# A small helical binder on the surface of Nephrocystin-3

The surface in question was a largely helical face of Nephrocystin-3 from Astrocoeniina, with a patch of leucine, phenylalanine and methionine side chains bordered by charged and polar ones. A 64-residue minibinder covered it with the first and third of its helices.

The target, which may be one domain of the full protein, was: MPIYRERLVDHPFTATILNNLSNNHRDLGEFDHAENYARQALDIRLELLADHRDTIKSLFDLGMALKANGKFREAKGFLELCKTMQEKVVNDKTLVKKTEEELRDVNRLLEMEQLQGVAKVCALF

The starting binder was: MSDDEQLRFIVEGLLEVFRNSGELSADQVEDVLQRFRDGDDEALEDFRELAREALEDAEEESDD

Structure prediction before any mutation:
Amino acid sequence: MPIYRERLVDHPFTATILNNLSNNHRDLGEFDHAENYARQALDIRLELLADHRDTIKSLFDLGMALKANGKFREAKGFLELCKTMQEKVVNDKTLVKKTEEELRDVNRLLEMEQLQGVAKVCALF
Amino acid sequence: MSDDEQLRFIVEGLLEVFRNSGELSADQVEDVLQRFRDGDDEALEDFRELAREALEDAEEESDD
Repeated sequence: MPIYRERLVDHPFTATILNNLSNNHRDLGEFDHAENYARQALDIRLELLADHRDTIKSLFDLGMALKANGKFREAKGFLELCKTMQEKVVNDKTLVKKTEEELRDVNRLLEMEQLQGVAKVCALF
Repeated sequence: MSDDEQLRFIVEGLLEVFRNSGELSADQVEDVLQRFRDGDDEALEDFRELAREALEDAEEESDD
């Protein structure tokens, strides 16, 4: 009998399942659920820290869930860290380019929010 | 890049993300970072606890 039953919460497969649930909920438009599952997956990855490629994947998936849930500043933070680790650890140009595309989109969305906030302040005259 | 350097990038990067999001204070981040750099045996575990709290506490903030 494997001992993994008593420690399933911290098992690598648990984090992978949670990432997959996150992506599935995002596809269904259930963005709060997608974010929650992605956060749980990252928490497990940080407890393990066994394979930094797994941590990088969870950073990307959380960034995407946050973006879908309209939390653009937070999404930017996780995606920027993801890109840095993809460059230094994975060295996969395709992954880096995909993350750069998502960052450009997040930056546009964040800039639009900030301009909307400035317009509100200016209108208070 | 060594495993220690990769770990340092992860720890420092996440602490900065959580500080910028407001989930962790500057004092919390600076305390753990300094202890981590000084080789405190408990700093990594303290980082994990802070990260767990930051990841859970963000669920309670409303975007509305």

All structures here were computed, and each effect reflects how a prediction rated the interface, with nothing measured in the laboratory.

At the start, binder helix 1 laid I10, L14, V17 and F18 over the hydrophobic patch, which included target L46, F78, L81 and M85. Helix 3 ran along a more polar strip, from target N36 to E47. A script chose the substitutions, and each trial was compared with the parent sequence, meaning the best design up to that point.

## Helix 1 and the two ends of helix 3

Trial 1 combined L7F/F9W/D63E, and the modelled interface deteriorated. Binder F7 settled against target L49 and H52, which the leucine had only grazed, and W9 reached target M85 while keeping K88. Position 63 stayed clear of the target. New contacts also formed elsewhere, but binder I10 lost target L49, and binder R52 lost its salt bridge to target D43. The larger rings may have shifted the fit, though no single substitution could be blamed.

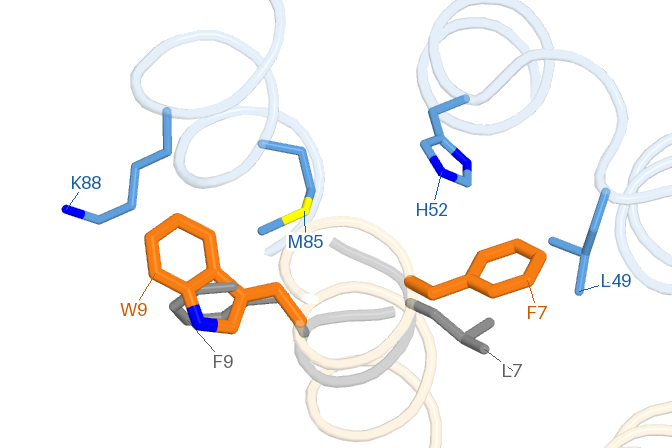
F9W and L7F beside target L49, H52, M85 and K88, with old side chains in gray, new ones in orange and target residues in blue. The close-ups each come from a single predicted structure, whose polar contacts are dashed; some don't hold up in repeat predictions, and the text doesn't count them.

E59G, in trial 2, left the modelled interface about the same. The binder's glutamate on helix 3 had rested against target N36, whereas glycine merely brushed E35 and R39. Since the whole side chain could go, it probably contributed little. The parent sequence was kept.

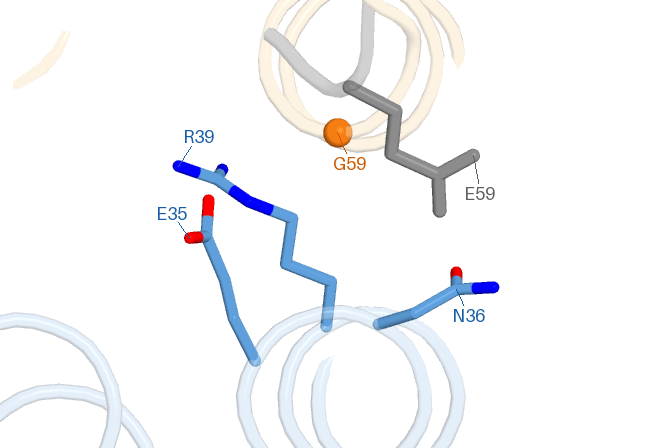
E59G with target E35, N36 and R39.

With L44P in trial 3, the modelled interface deteriorated sharply. Binder L44 had only skimmed target L49, and proline made no lasting contact. Proline cannot donate a helical backbone hydrogen bond, however, so it may have distorted helix 3. In keeping with that, nearby binder R48 lost its hydrogen bond to the backbone of target L46.

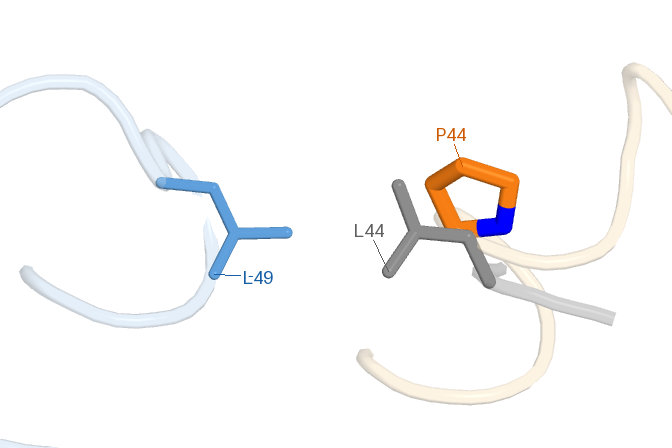
L44P near target L49.

Trial 4 made F9L alone, and the modelled interface improved. The phenylalanine on binder helix 1 had leaned on target K88; leucine kept that contact and added M85, although binder I10 let go of target L49. A compact, branched side chain seemed to fit well between the methionine and the hydrocarbon stem of the lysine. Tryptophan had reached the same residues in trial 1, so reaching them did not guarantee a gain. F9L entered the parent sequence.

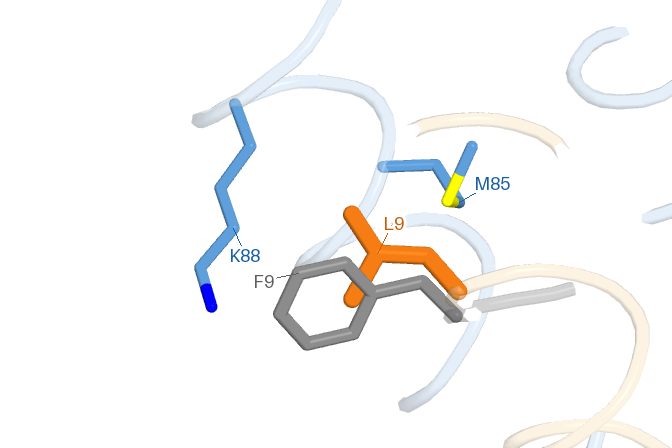
F9L against target M85 and K88.

## Helix 3 along the polar strip

In trial 5, D3N/R48E/L55R made the modelled interface deteriorate severely, and the prediction could no longer place the binder reliably. In the parent sequence, binder D3 had hardly met target H52, while R48 donated hydrogen bonds to the backbone of target L46 and E47. Binder L55 had nestled among target R39, L42 and D43. Glutamate could not supply those hydrogen bonds and would bring negative charge near E47, and arginine at 55 would crowd a positive charge beside R39. Either could have been responsible.

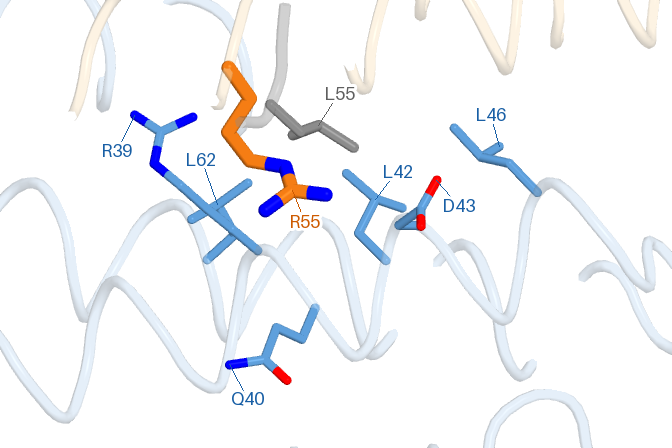
L55R, with the variant laid onto the earlier design's pose, among target R39, Q40, L42, D43, L46 and L62.

Trial 6, E59A, brought no appreciable change in the modelled interface. By now the binder's glutamate only grazed target N36 and R39, and alanine did likewise, while binder D63 picked up a hydrogen bond to N36. As with glycine, the long acidic side chain appeared dispensable, and the parent sequence stayed as it was.

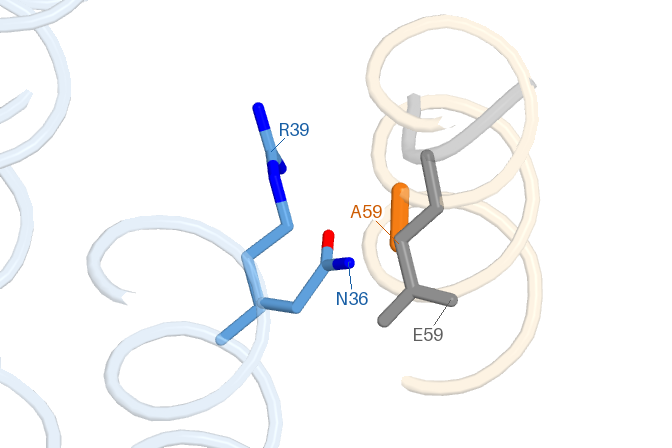
E59A beside target N36 and R39.

The modelled interface also held level under D3Y/R48K/R52N in trial 7. Binder Y3 lay against target H52 and formed hydrogen bonds with it and with the backbone of L49. K48 kept the hydrogen bond to the backbone of target E47, but not the one to L46. N52 traded the arginine's salt bridges with target D43 and E47 for a hydrogen bond to D43. Gains and losses may have cancelled, or each may have been small. None of these substitutions was retained.

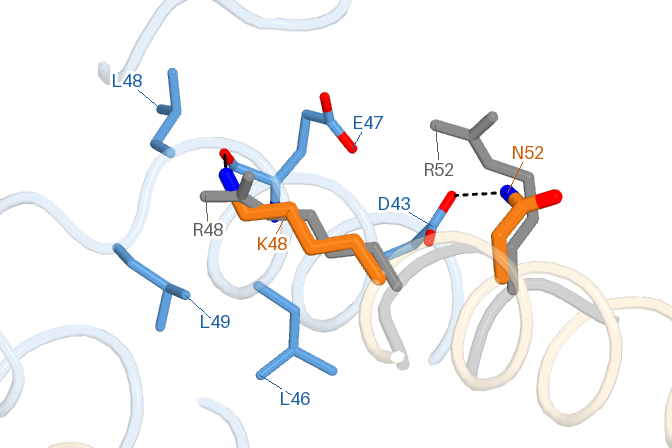
R48K and R52N with target D43, L46, E47, L48 and L49.

Trial 8 isolated L55Y, and the modelled interface deteriorated greatly. Where the binder's leucine had touched target R39, L42 and D43, tyrosine kept only R39. One helical turn away, binder R52 also lost its contact and salt bridge with D43. Tyrosine apparently could not occupy the leucine's seat, and may have disturbed this stretch of the helix.

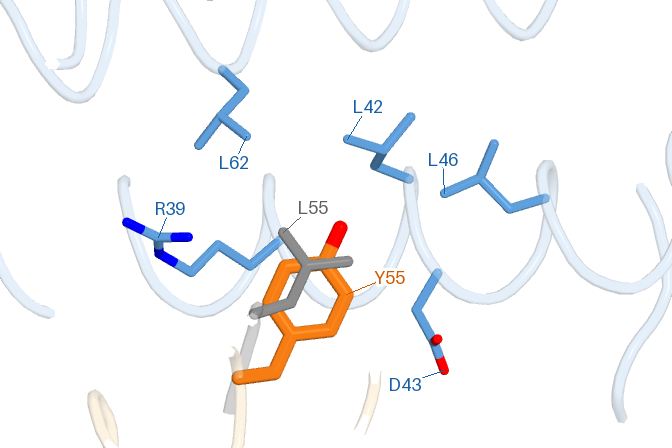
L55Y among target R39, L42, D43, L46 and L62.

L9Q/L55Y/A58M followed in trial 9, with a steep deterioration of the modelled interface and no dependable placement of the binder. Glutamine put a polar group where binder L9 had met target M85 and K88, and methionine added bulk where A58 had just reached target R39. Because L55Y had been so damaging alone, this trial said little about the other two.

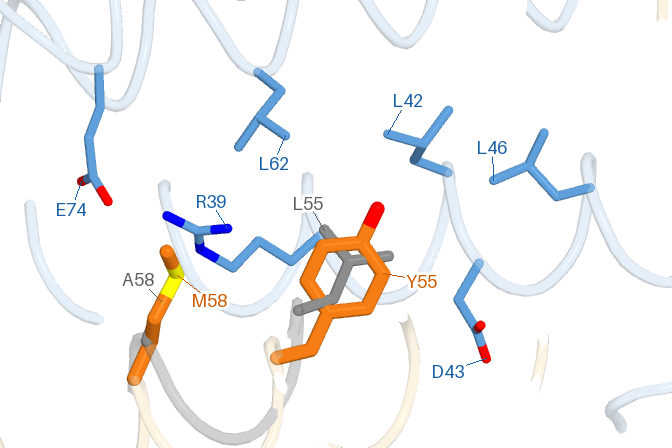
L55Y and A58M with target R39, L42, D43, L46, L62 and E74.

Trial 10, D3Y/E23G/R52Q, made little difference to the modelled interface. Binder Y3 again engaged target L49 and H52. Glycine in the binder's loop removed a negative charge near target E74, and Q52 still lay against target D43, without salt bridges. Relieving an apparent repulsion thus brought no net gain in this combination, and the parent sequence stood.

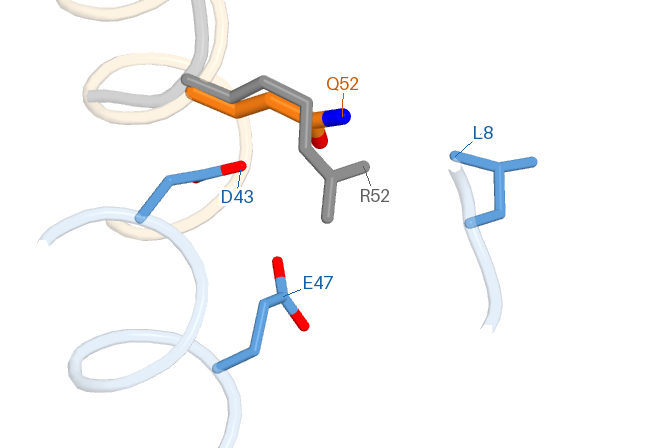
R52Q with target L8, D43 and E47.

Under Q6L/L50I/R52Q, in trial 11, the modelled interface deteriorated markedly. Binder Q6 on helix 1 had touched target H52 and V89, and leucine kept only H52. Position 50 lay off the interface with either side chain, but binder F47 lost target L46. Q52 behaved as in trial 10, where it had been tolerated. Suspicion therefore fell on the loss of the glutamine at 6, or on a β-branched isoleucine unsettling helix 3, without separating them.

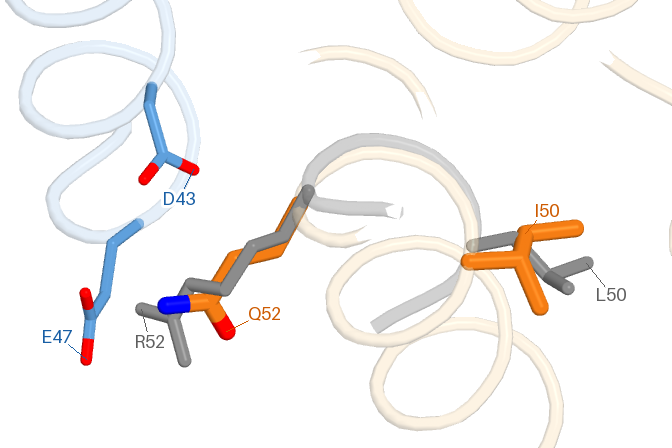
R52Q and L50I, shown with target D43 and E47.

## The hydrophobic patch and the edges of the site

Trial 12 introduced I10L/L33K/S62N, and the modelled interface improved. Binder L10 kept the isoleucine's contacts with target T55 and M85 and gave up H52, while neighboring L9 gained target T84. Position 33, on helix 2, stayed away from the target. Near the end of helix 3, serine had made no lasting contact, but N62 lay against target D32 and N36 and hydrogen-bonded to E35, N36 and K71. An amide both donates and accepts hydrogen bonds, which suits such a mixed polar edge. Still, the credit belonged to the set, and all three substitutions joined the parent sequence.

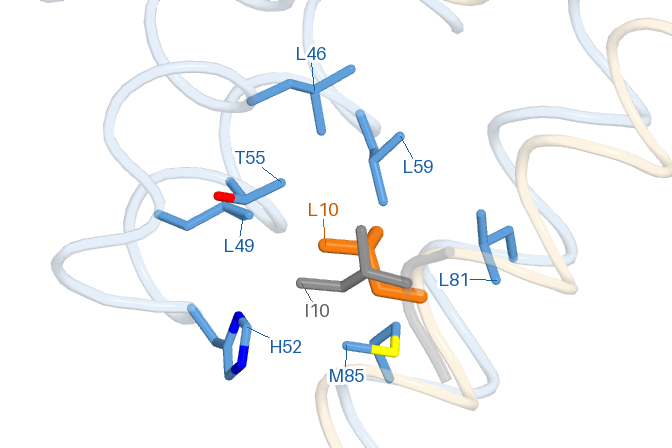
I10L among target L46, L49, H52, T55, L59, L81 and M85.

G13T in trial 13 caused a drastic deterioration of the modelled interface, leaving the binder's position uncertain. The glycine on binder helix 1 had passed just by target L81. Its slight contact probably understated its role: having no side chain may have let the helix approach closely, with no room for a branched threonine.

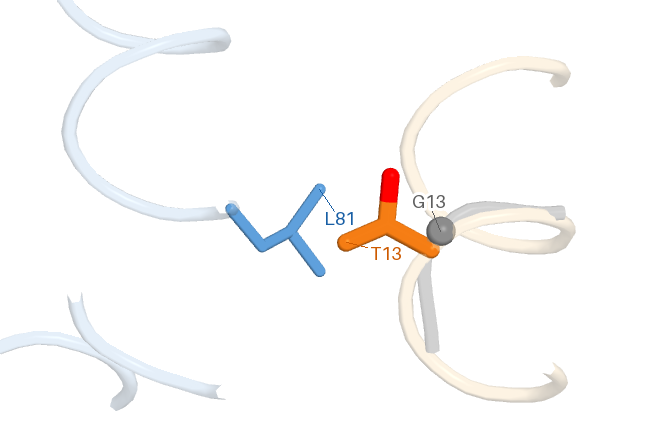
G13T near target L81, with the variant laid onto the earlier design's pose.

After A58G in trial 14, the modelled interface was essentially unchanged. The binder's alanine had rested on target R39, and glycine lost that contact. The methyl group seemed to add little, and the substitution was not adopted.

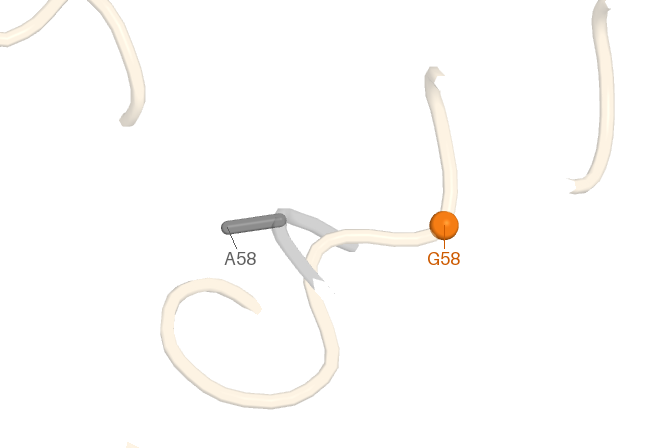
A58G, with the old binder laid onto the new pose and no target residue close enough to be drawn.

Trial 15 made M1Q, and the modelled interface neither improved nor deteriorated noticeably. The binder's first residue gave up its contact with target K88, while binder L7 gained one with H52. Chain ends are often mobile, which may explain the indifference. Methionine stayed in the parent sequence.

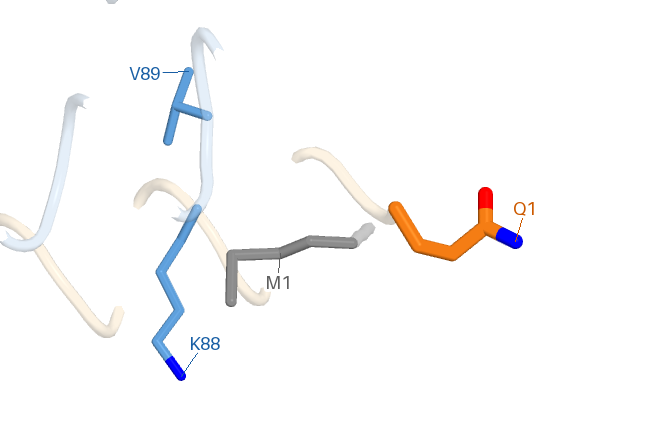
M1Q near target K88 and V89.

## The center of the interface

With R48L in trial 16, the modelled interface deteriorated heavily. Leucine touched target L46 but could not replace the binder arginine's hydrogen bonds to the backbone of L46 and E47. Binder F47 also lost target L46, and N62 lost D32; new contacts from binder Q6 and L44 did not compensate. Exposed backbone carbonyls near the end of a helix welcome a positively charged donor. That reading fit the tolerated combination containing lysine and the poor one containing glutamate.

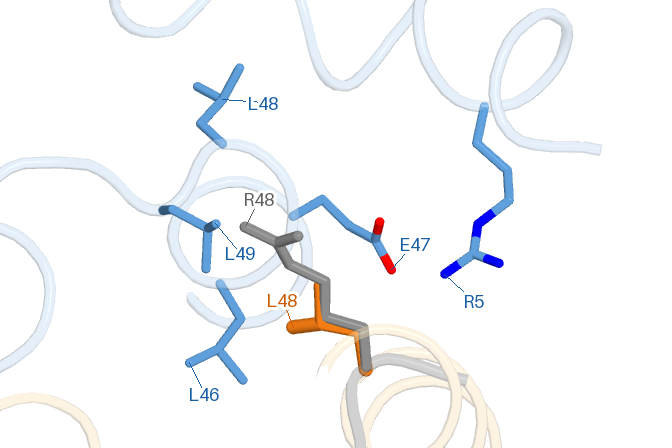
R48L with target R5, L46, E47, L48 and L49.

R52K, in trial 17, left the modelled interface much as it had been. Both binder side chains lay against target D43, and the salt bridge simply moved from target E47 to D43. With asparagine and glutamine also tolerated in trials 7 and 10, this position seemed open to several polar residues. The arginine was kept.

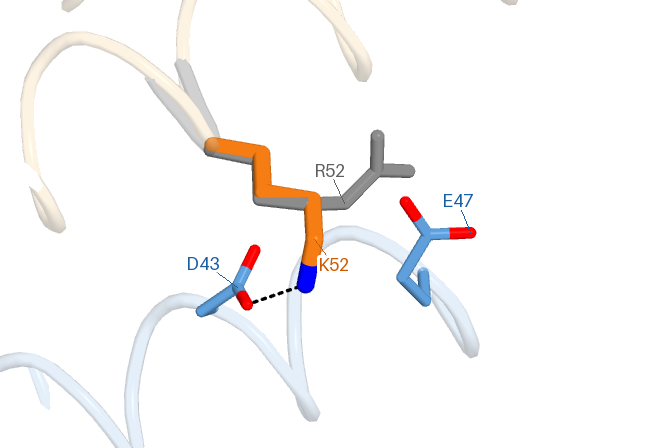
R52K beside target D43 and E47.

Trial 18 made L14E, and the modelled interface deteriorated so far that no trustworthy arrangement emerged. Binder L14 had sat in the middle of the hydrophobic patch, against target L46, F78 and L81. Burying a carboxylate there would strip it of water without offering a partner, a likely reason for the collapse.

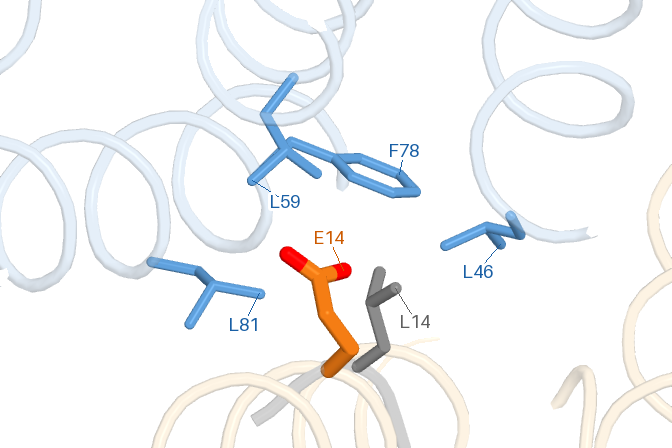
L14E, with the variant laid onto the earlier design's pose, among target L46, L59, F78 and L81.

For L55F in trial 19, the modelled interface stayed roughly level. Phenylalanine kept the binder leucine's contacts with target R39, L42 and D43 and added L46, while binder F18 lost target F78. An aromatic ring could therefore fit. The trouble with tyrosine in trial 8 probably lay in its hydroxyl, through added length or polarity, although the parent sequence had changed in between. Leucine was retained.

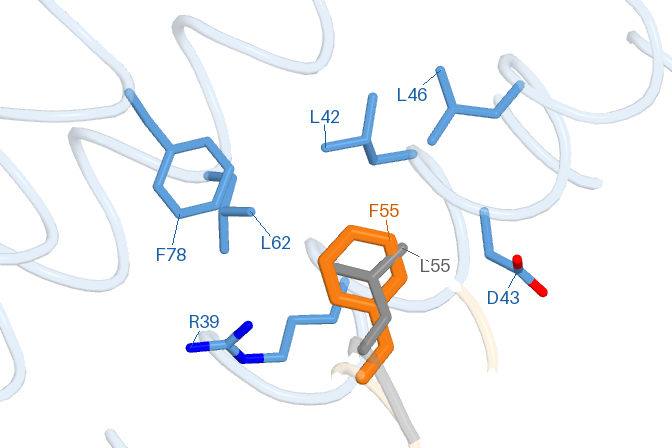
L55F among target R39, L42, D43, L46, L62 and F78.

## The whole complex

The best design overall came from trial 12 and carried F9L/I10L/L33K/S62N. Its modelled interface was greatly improved over the start, and was predicted with confidence.

Its sequence was: MSDDEQLRLLVEGLLEVFRNSGELSADQVEDVKQRFRDGDDEALEDFRELAREALEDAEEENDD

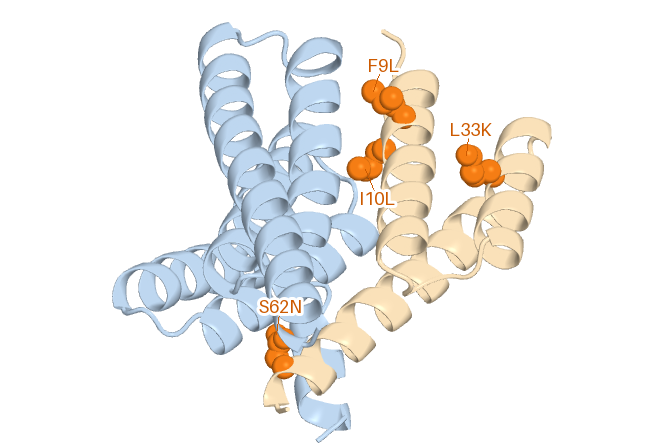
The whole final complex, with the target in pale blue, the binder in pale orange and the side chains that differ from the start as orange spheres.

## What the target asked of a binder

On helix 1, the predictions favored a hydrophobic face: binder L14 against target L46, F78 and L81, supported by V17 and F18, with glycine at 13 beside it. They preferred leucine to phenylalanine at 9, against target M85 and K88.

On helix 3, they favored a positively charged hydrogen-bond donor at binder 48, facing the backbone of target L46 and E47, and leucine or phenylalanine at 55, beside target L42. Asparagine at 62, on the polar edge, and leucine at 10 were favored only as part of a set with L33K. Binder positions 1, 52, 58 and 59 tolerated the changes made in otherwise sound designs.

The predictions argued against a charge at binder 14, threonine's bulk at 13, a purely hydrophobic side chain at 48, tyrosine at 55, and proline at 44 within helix 3.